Substitutions in an antibody Fv against ExbD

The target is the biopolymer transporter ExbD from Sphingomonas.

Target sequence: MKKTLLTSAALGLMAGPVAAAEAPLMIGVTMTGEAAAQVAIDGDQFVLPDEQERMSAALQALPDKSRPVTIAVLGKVAAPYRVIGGILYLTQSAGFTQITVLNEPPAG

Starting Fv, with heavy (HC) and light (LC) chains each numbered sequentially: VH: QVQLVQSGAEVKKPGASVKVSCKAFGYTFTDYYIHWVRQAPGQGLEWVGWILPVRGLTNYAQKFQGRVTMTRDTSISTAYMELSRLRSDDTAVYYCARAGYTQPFFDIWGQGTMVTVSS VL: DIQMTQSPSSVSASVGDRVTIACRASESVYGELNWYQQRPGKAPQLLIYAASSRASGVPSRFSGSGSGTDFTLTINSLQPEDFATYYCQQGYSASSTFGGGTKLEIK

Structure prediction before any mutation:
């Protein structure tokens, strides 16, 4: 009976896998020069602009393009227009549709 | 031809709101930022903010935070700028302009929309 | 915000003159500096982008130079149609800013 497991699973349903399945993809951006950045996607590291093709391929290979994506600045300075725009373009081109950008450096 | 066409002139009283439209023609609307720039009579250009139409992501100049809202309707390739709690020093021509994702210059401008705020 | 200071605020010149307009940023914008021409009653038009690249259709008498914080627009043989106001704009930051403008008047 498909309902027989609900008693032992009932205590787990409150914080269940539905909430975990909607966790955003985090794309972290750290500026390393004038228009150069290190970008982290799910623990993989990419150096822009030199590794733009490798980063594009990695984004295209990710499943579930409806997954929320957060592009966040991780260093002491905000990323410039050209860098954020490039990352946005690659992410959108890979098919992601729910993108949020946090381009505010940490305080201090 | 690539162009941006804006809505007509507005006359408003202090405390009101205004919503200006900017319709894009001849290019893929979601591939470019739309920036808003205003110019008070006899004055220079002042950047208001941008919207990225694909997701509606916005960035506003600090001066306009809390009073400006930028939106879009991608089905009709149209961007909007709404400015609330108008005061006489909001009297200006409001321009929309496009910029590429990695090309932070305004290569196509709308014709401008005059907004007059007077008691 | 990155502040942009243009000088002079106005200049009078004759047809055929060479005119130079300066733009200074409060911090480095590297090469992300653009110039616009605005004729009376018209929207601005892109003139120079990325410090020194001419936009499509812009005559070769217009040139831009500079990097970092100091930039120059030069008009080498002023024509009557060049009577306009010129603005610099930094595109380095995601929050753009314009210079105060330089009004070019024909003597």
């Amino acid at each position: 009976m498909k309902k027989t497991l609900l008693t032992s699973a009932a205590l787990g349903l409150m914080a269940g896998p539905v909430a975990a399945a909607e966790a955003p993809l985090m794309i972290g951006v750290t500026m390393t020069g004038e228009a150069a950045a290190q970008v982290a996607i799910d623990g993989d590291q990419f150096v822009l602009p030199d590794e733009q093709e490798r980063m594009s391929a990695a984004l295209q290979a990710l499943p579930d393009k409806s997954r929320p994506v957060t592009i966040a600045v991780l260093g002491k300075v905000a990323a410039p227009y050209r860098v954020i725009g490039g990352i946005l373009y690659l992410t959108q081109s890979a098919g992601f549709t729910q993108i949020t950008v946090l381009n505010e450096p940490p305080a201090g | 031809q690539v162009q941006l066409v804006q809505s007509g002139a507005e006359v408003k009283k202090p405390g009101a709101s205004v919503k200006v439209s900017c319709k894009a023609f001849g290019y893929t609307f979601t591939d470019y930022y739309i920036h808003w720039v205003r110019q008070a009579p006899g004055q220079g250009l002042e950047w208001v903010g941008w919207i990225l139409p694909v997701r509606g992501l916005t960035n506003y100049a600090q001066k306009f935070q809390g009073r400006v809202t930028m939106t879009r309707d991608t089905s009709i390739s149209t961007a909007y700028m709404e400015l609330s709690r108008l005061r006489s020093d909001d009297t200006a021509v409001y321009y929309c302009a496009r910029a590429g994702y990695t090309q932070p210059f305004f290569d196509i401008w709308g014709q401008g929309t005059m907004v007059t705020v007077s008691s | 915000d990155i502040q942009m200071t243009q000088s002079p605020s106005s200049v009078s010149a004759s047809v055929g003159d060479r005119v130079t307009i300066a733009c200074r940023a409060s911090e480095s914008v590297y090469g992300e500096l653009n110039w616009y021409q605005q004729r009376p009653g018209k929207a601005p038009q892109l003139l120079i982008y990325a410090a020194s690249s001419r936009a499509s259709g812009v005559p070769s008498r217009f040139s831009g130079s500079g990097s970092g914080t100091d930039f120059t627009l030069t008009i080498n043989s002023l024509q009557p149609e060049d009577f306009a106001t010129y603005y610099c704009q930094q595109g380095y930051s995601a929050s753009s800013t314009f210079g105060g403008g330089t009004k070019l008047e024909i003597k």

Every structure and binding effect described here is predicted by computation rather than measured.

The first trial makes the substitution HC R55→K in CDR-H2. The arginine lies against target T97 and forms a hydrogen bond to its backbone. The variant ranks worse than the parent sequence, the best design so far, which is replaced only when a variant ranks better. No reliable pose is obtained. Since lysine keeps the positive charge, charge alone is probably not what this site needs.

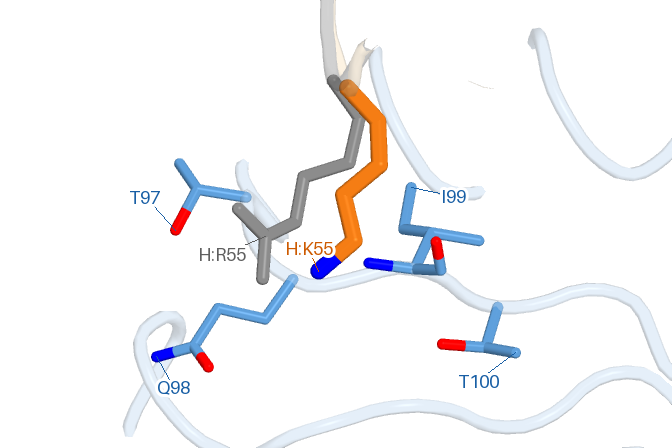
HC R55→K beside target T97, Q98, I99 and T100, with the old side chain gray, the new one orange and target residues blue. Here and below, any dashes link polar atoms that lie close in one sampled model; some don't hold up in repeat predictions, and the text doesn't count them.

HC D31→L replaces an acidic CDR-H1 residue that has no consistent contact with the target. This variant ranks worse and cannot be placed on the target with confidence. The contacts offer no explanation, although exchanging a charge for a hydrophobic group is often costly where a side chain faces water.

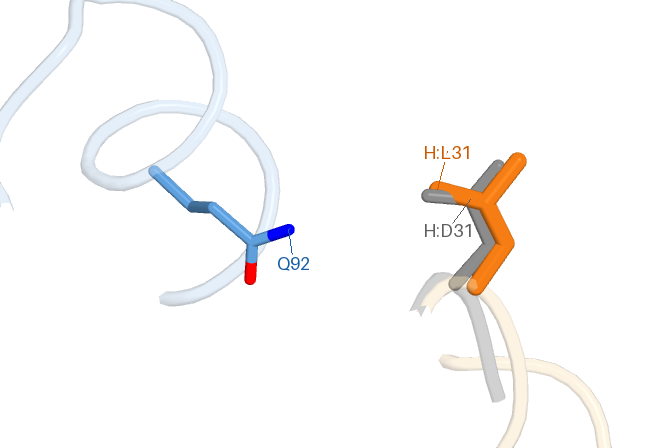
HC D31→L, shown with target Q92.

The next trial combines HC G100→Y and HC T102→Y in CDR-H3. Both original residues form hydrogen bonds through their backbones, the glycine to target Y81 and the threonine to target R82. Together the substitutions rank worse, and the pose is uncertain. Two added rings may crowd a loop whose main chain runs close to the target, but their separate effects cannot be told apart.

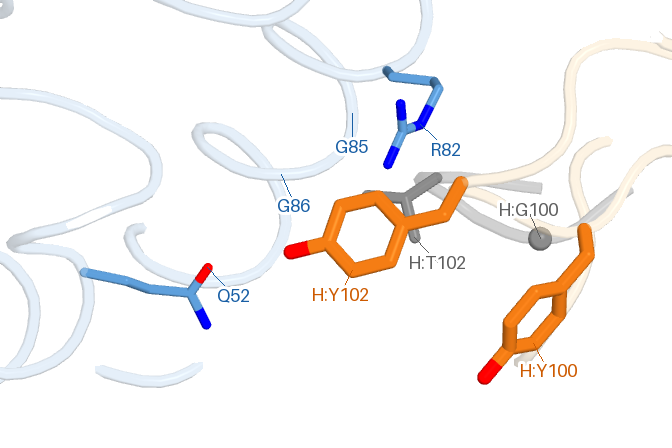
HC G100→Y and HC T102→Y, with target Q52, R82, G85 and G86.

In CDR-H2, HC V54→A shortens a side chain that rests against target Q92. The variant ranks better and becomes the parent sequence. Alanine only grazes Q92 in this model, so added contact does not explain the gain. A small, unbranched residue may simply fit this part of the loop more easily.

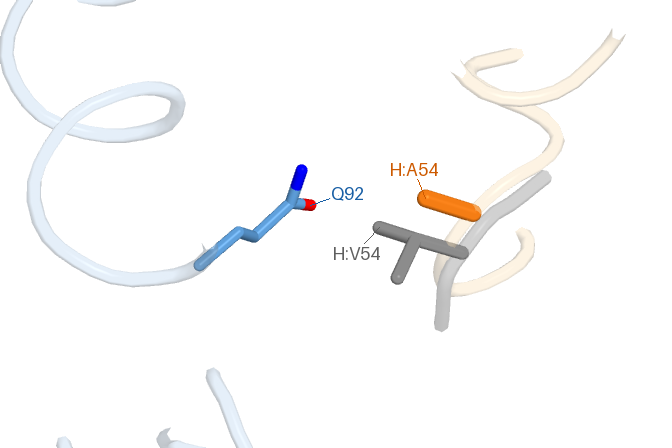
HC V54→A next to target Q92.

HC T102→L changes, on its own, the threonine whose backbone bonds to target R82. The result ranks worse. Leucine preserves the bond and packs against R82, as HC P104 now does too, while LC A94 gains a main-chain hydrogen bond with target A79. More contacts therefore need not mean a better design. The loop may prefer threonine's compact, branched shape or its hydroxyl group.

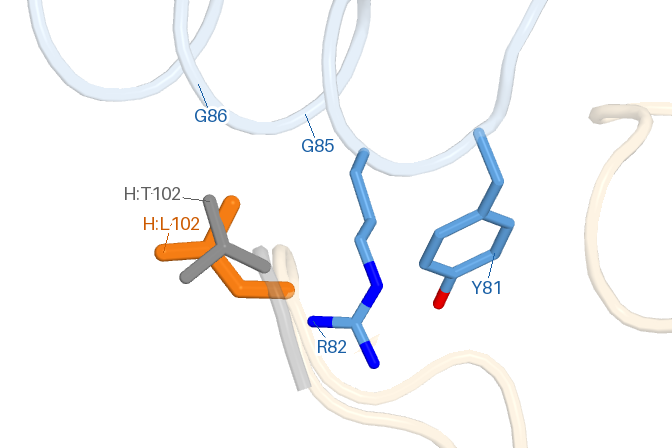
HC T102→L among target Y81, R82, G85 and G86.

LC Y92→K alters CDR-L3, where the tyrosine packs against target P80, bonds to the backbone of target E34 and shares a main-chain hydrogen bond with target Y81. Lysine ranks better and is carried forward. Of these interactions, only the main-chain bond to Y81 survives. The aromatic ring thus appears dispensable, though the contacts do not show why lysine is preferred.

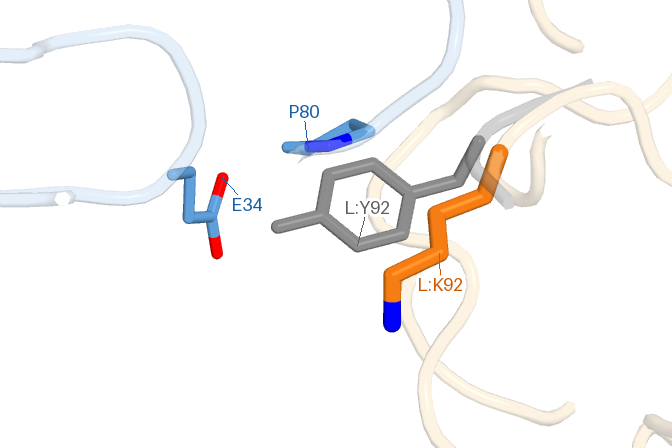
LC Y92→K near target E34 and P80.

HC P104→M replaces the CDR-H3 proline that sits against target Y81. This variant ranks far worse, with no dependable model of the complex. Proline both restricts the backbone and offers a compact surface to an aromatic ring, and a long, flexible methionine probably does neither as well.

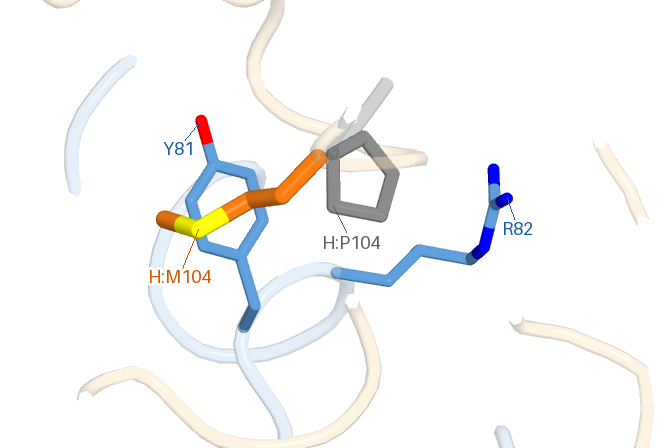
HC P104→M laid onto the parent's pose, with target Y81 and R82.

In CDR-L3, LC S93→R puts a long, charged side chain in place of a serine that only brushes target Y81. The design ranks far worse. Arginine makes no more of that contact, and although LC A94 now packs against Y81, HC L57 loses its contact with target L88. The large residue may shift the fit of the Fv while finding no partner of its own.

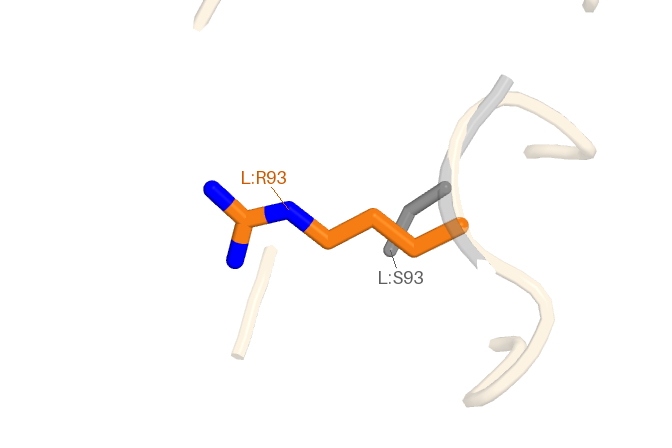
LC S93→R, with no target residue near enough to draw.

LC S93→N tries a neutral amide at the same position on the fringe of target Y81. It ranks worse than serine. Contact with Y81 stays marginal, and HC R55 recovers a hydrogen bond to the target T97 backbone that the current parent lacks, but HC L57 again parts from target L88. Charge alone is thus unlikely to be the difficulty at this position, and size may matter.

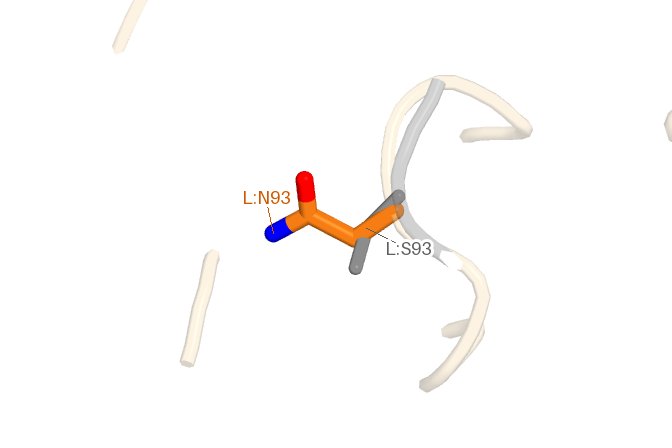
LC S93→N, with no target residue in drawing range.

HC Y33→F in CDR-H1 and LC A94→M in CDR-L3 are made together. The tyrosine packs against target Y81, while the alanine scarcely reaches target Y81 and N103. The pair ranks far better, and both enter the parent sequence. Phenylalanine keeps the Y81 contact and methionine lies against both Y81 and target I84, although HC L57 loses its packing with target L88. A more complete nonpolar enclosure of Y81 is a plausible reason, but neither substitution can be credited alone.

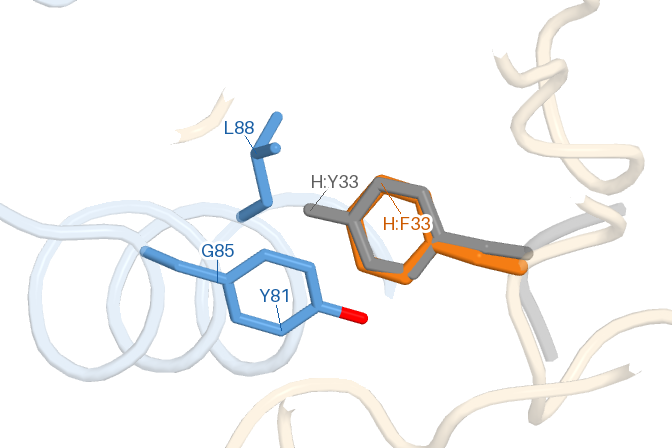
HC Y33→F with target Y81, G85 and L88.

On this new parent, LC S93→T adds a methyl group to the serine, which still only skims target Y81. Threonine ranks worse. Its contact with Y81 is just as faint, so the contacts leave the result unexplained. Arginine, asparagine and threonine are all larger than serine, which suggests that the loop favors a small residue here.

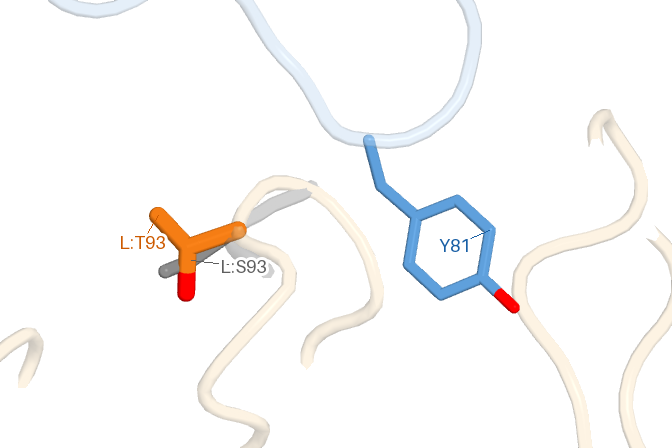
LC S93→T beside target Y81.

HC T102→D introduces a negative charge where the threonine backbone bonds to target R82. The variant ranks worse. The backbone bond persists, but no salt bridge forms with the arginine. HC P104 gains contact with R82, while HC Y101 stops packing against target Q92. With both leucine and aspartate falling short, threonine's contribution may lie in shaping the loop.

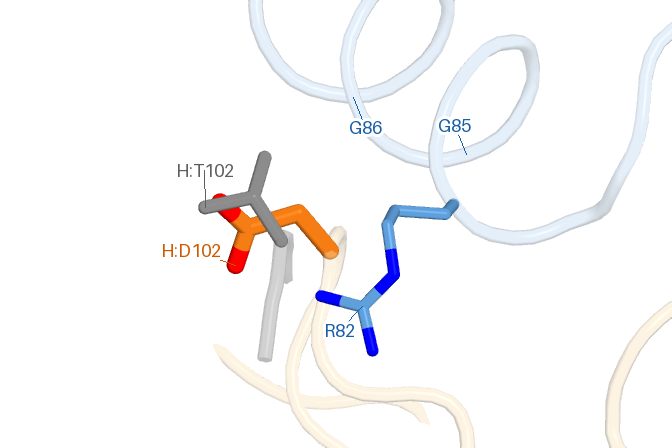
HC T102→D with target R82, G85 and G86.

HC Y101→G removes a CDR-H3 side chain that spans target G85, L88, Y89 and Q92 and forms a hydrogen bond to Q92. Without it, the design ranks far worse. Glycine makes a main-chain bond with target G86, HC F33 meets G85, and Q92 gains packing from HC L52 and a bond from the HC R55 backbone. These scattered gains apparently cannot replace a broad ring lying along the target helix, where G85 leaves room for it.

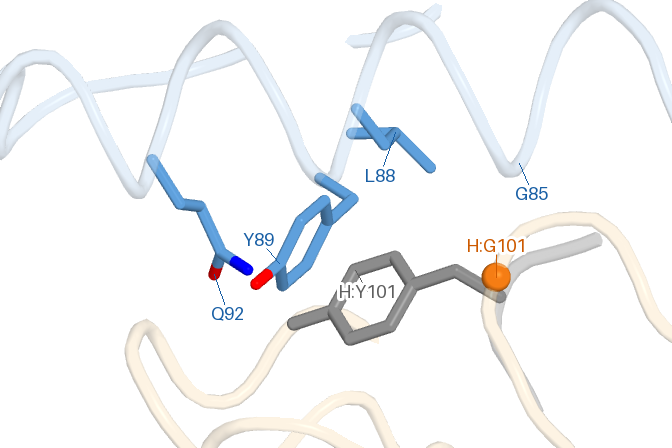
HC Y101→G against target G85, L88, Y89 and Q92.

HC R55→I puts a branched hydrophobic residue in place of the arginine, which in this parent only packs against target T97. Isoleucine ranks better and is kept. It contacts both T97 and target I99, and HC L57 returns to target L88, although HC Y101 loses its hydrogen bond to target Q92. Taken with the lysine result, this suggests that nonpolar packing beside the target strand is worth more than positive charge.

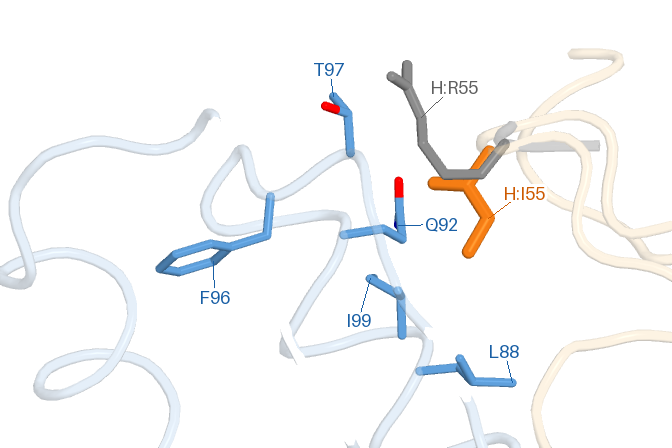
HC R55→I with target L88, Q92, F96, T97 and I99.

LC G91→A adds a methyl group to a CDR-L3 residue in slight contact with target Y81. The variant ranks about the same, so the parent sequence keeps glycine. Alanine hardly reaches Y81 either, and a new contact between HC P104 and target R82 brings no evident benefit. The methyl group seems to be merely tolerated.

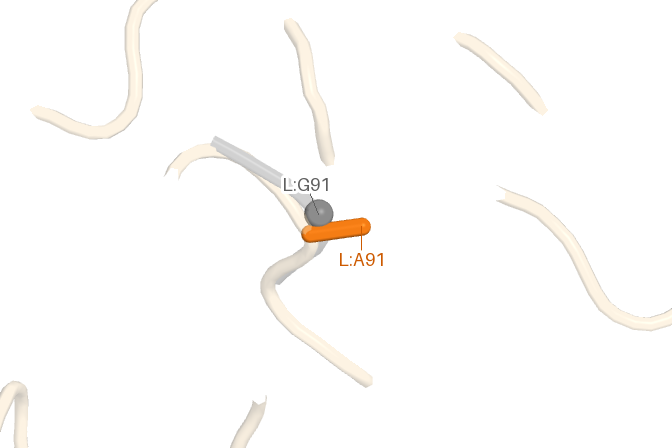
LC G91→A, with no target residue close enough to show.

The best design overall carries HC Y33→F, HC V54→A, HC R55→I, LC Y92→K and LC A94→M. It ranks far better than the starting Fv, and its interface is predicted with confidence.

Final sequence: VH: QVQLVQSGAEVKKPGASVKVSCKAFGYTFTDYFIHWVRQAPGQGLEWVGWILPAIGLTNYAQKFQGRVTMTRDTSISTAYMELSRLRSDDTAVYYCARAGYTQPFFDIWGQGTMVTVSS VL: DIQMTQSPSSVSASVGDRVTIACRASESVYGELNWYQQRPGKAPQLLIYAASSRASGVPSRFSGSGSGTDFTLTINSLQPEDFATYYCQQGKSMSSTFGGGTKLEIK

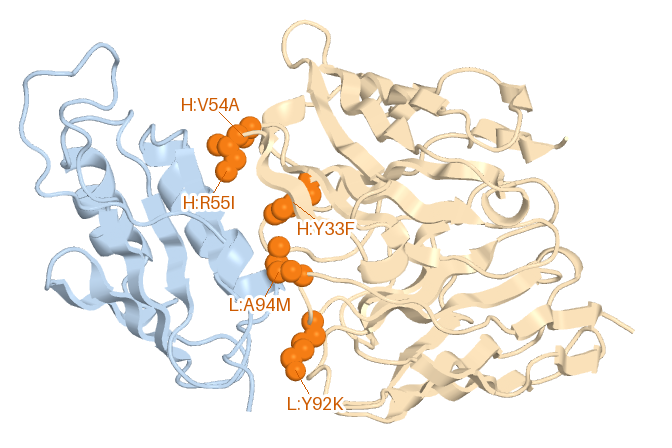
The whole final complex, with the target pale blue, the binder pale orange and side chains that differ from the start as orange spheres.

For this target, the predictions favor a binder that surrounds target Y81 and covers the helix that follows it. HC F33, HC P104 and LC M94 supply nonpolar surfaces around Y81, with the methionine extending to target I84, while the backbones of HC G100 and LC K92 form hydrogen bonds to Y81. Target R82 takes a salt bridge from acidic LC E32 and a backbone bond from HC T102, and aromatic LC Y30 rests against target E34, though LC positions 30 and 32 are untested. Along the helix, a large aromatic residue at HC 101 covers target G85, L88, Y89 and Q92, joined at L88 by HC L52 and L57. A small residue is favored at HC 54, which meets Q92 in the final model, and a branched hydrophobic one at HC 55, against target T97 and I99.

The predictions disfavor removing the rings of HC Y101 or HC P104, enlarging LC S93, and placing leucine at HC 31 or lysine at HC 55. They also favor keeping glycine and threonine at HC 100 and 102 over the replacements tried, even when a replacement adds contacts or offers a charge opposite to that of target R82.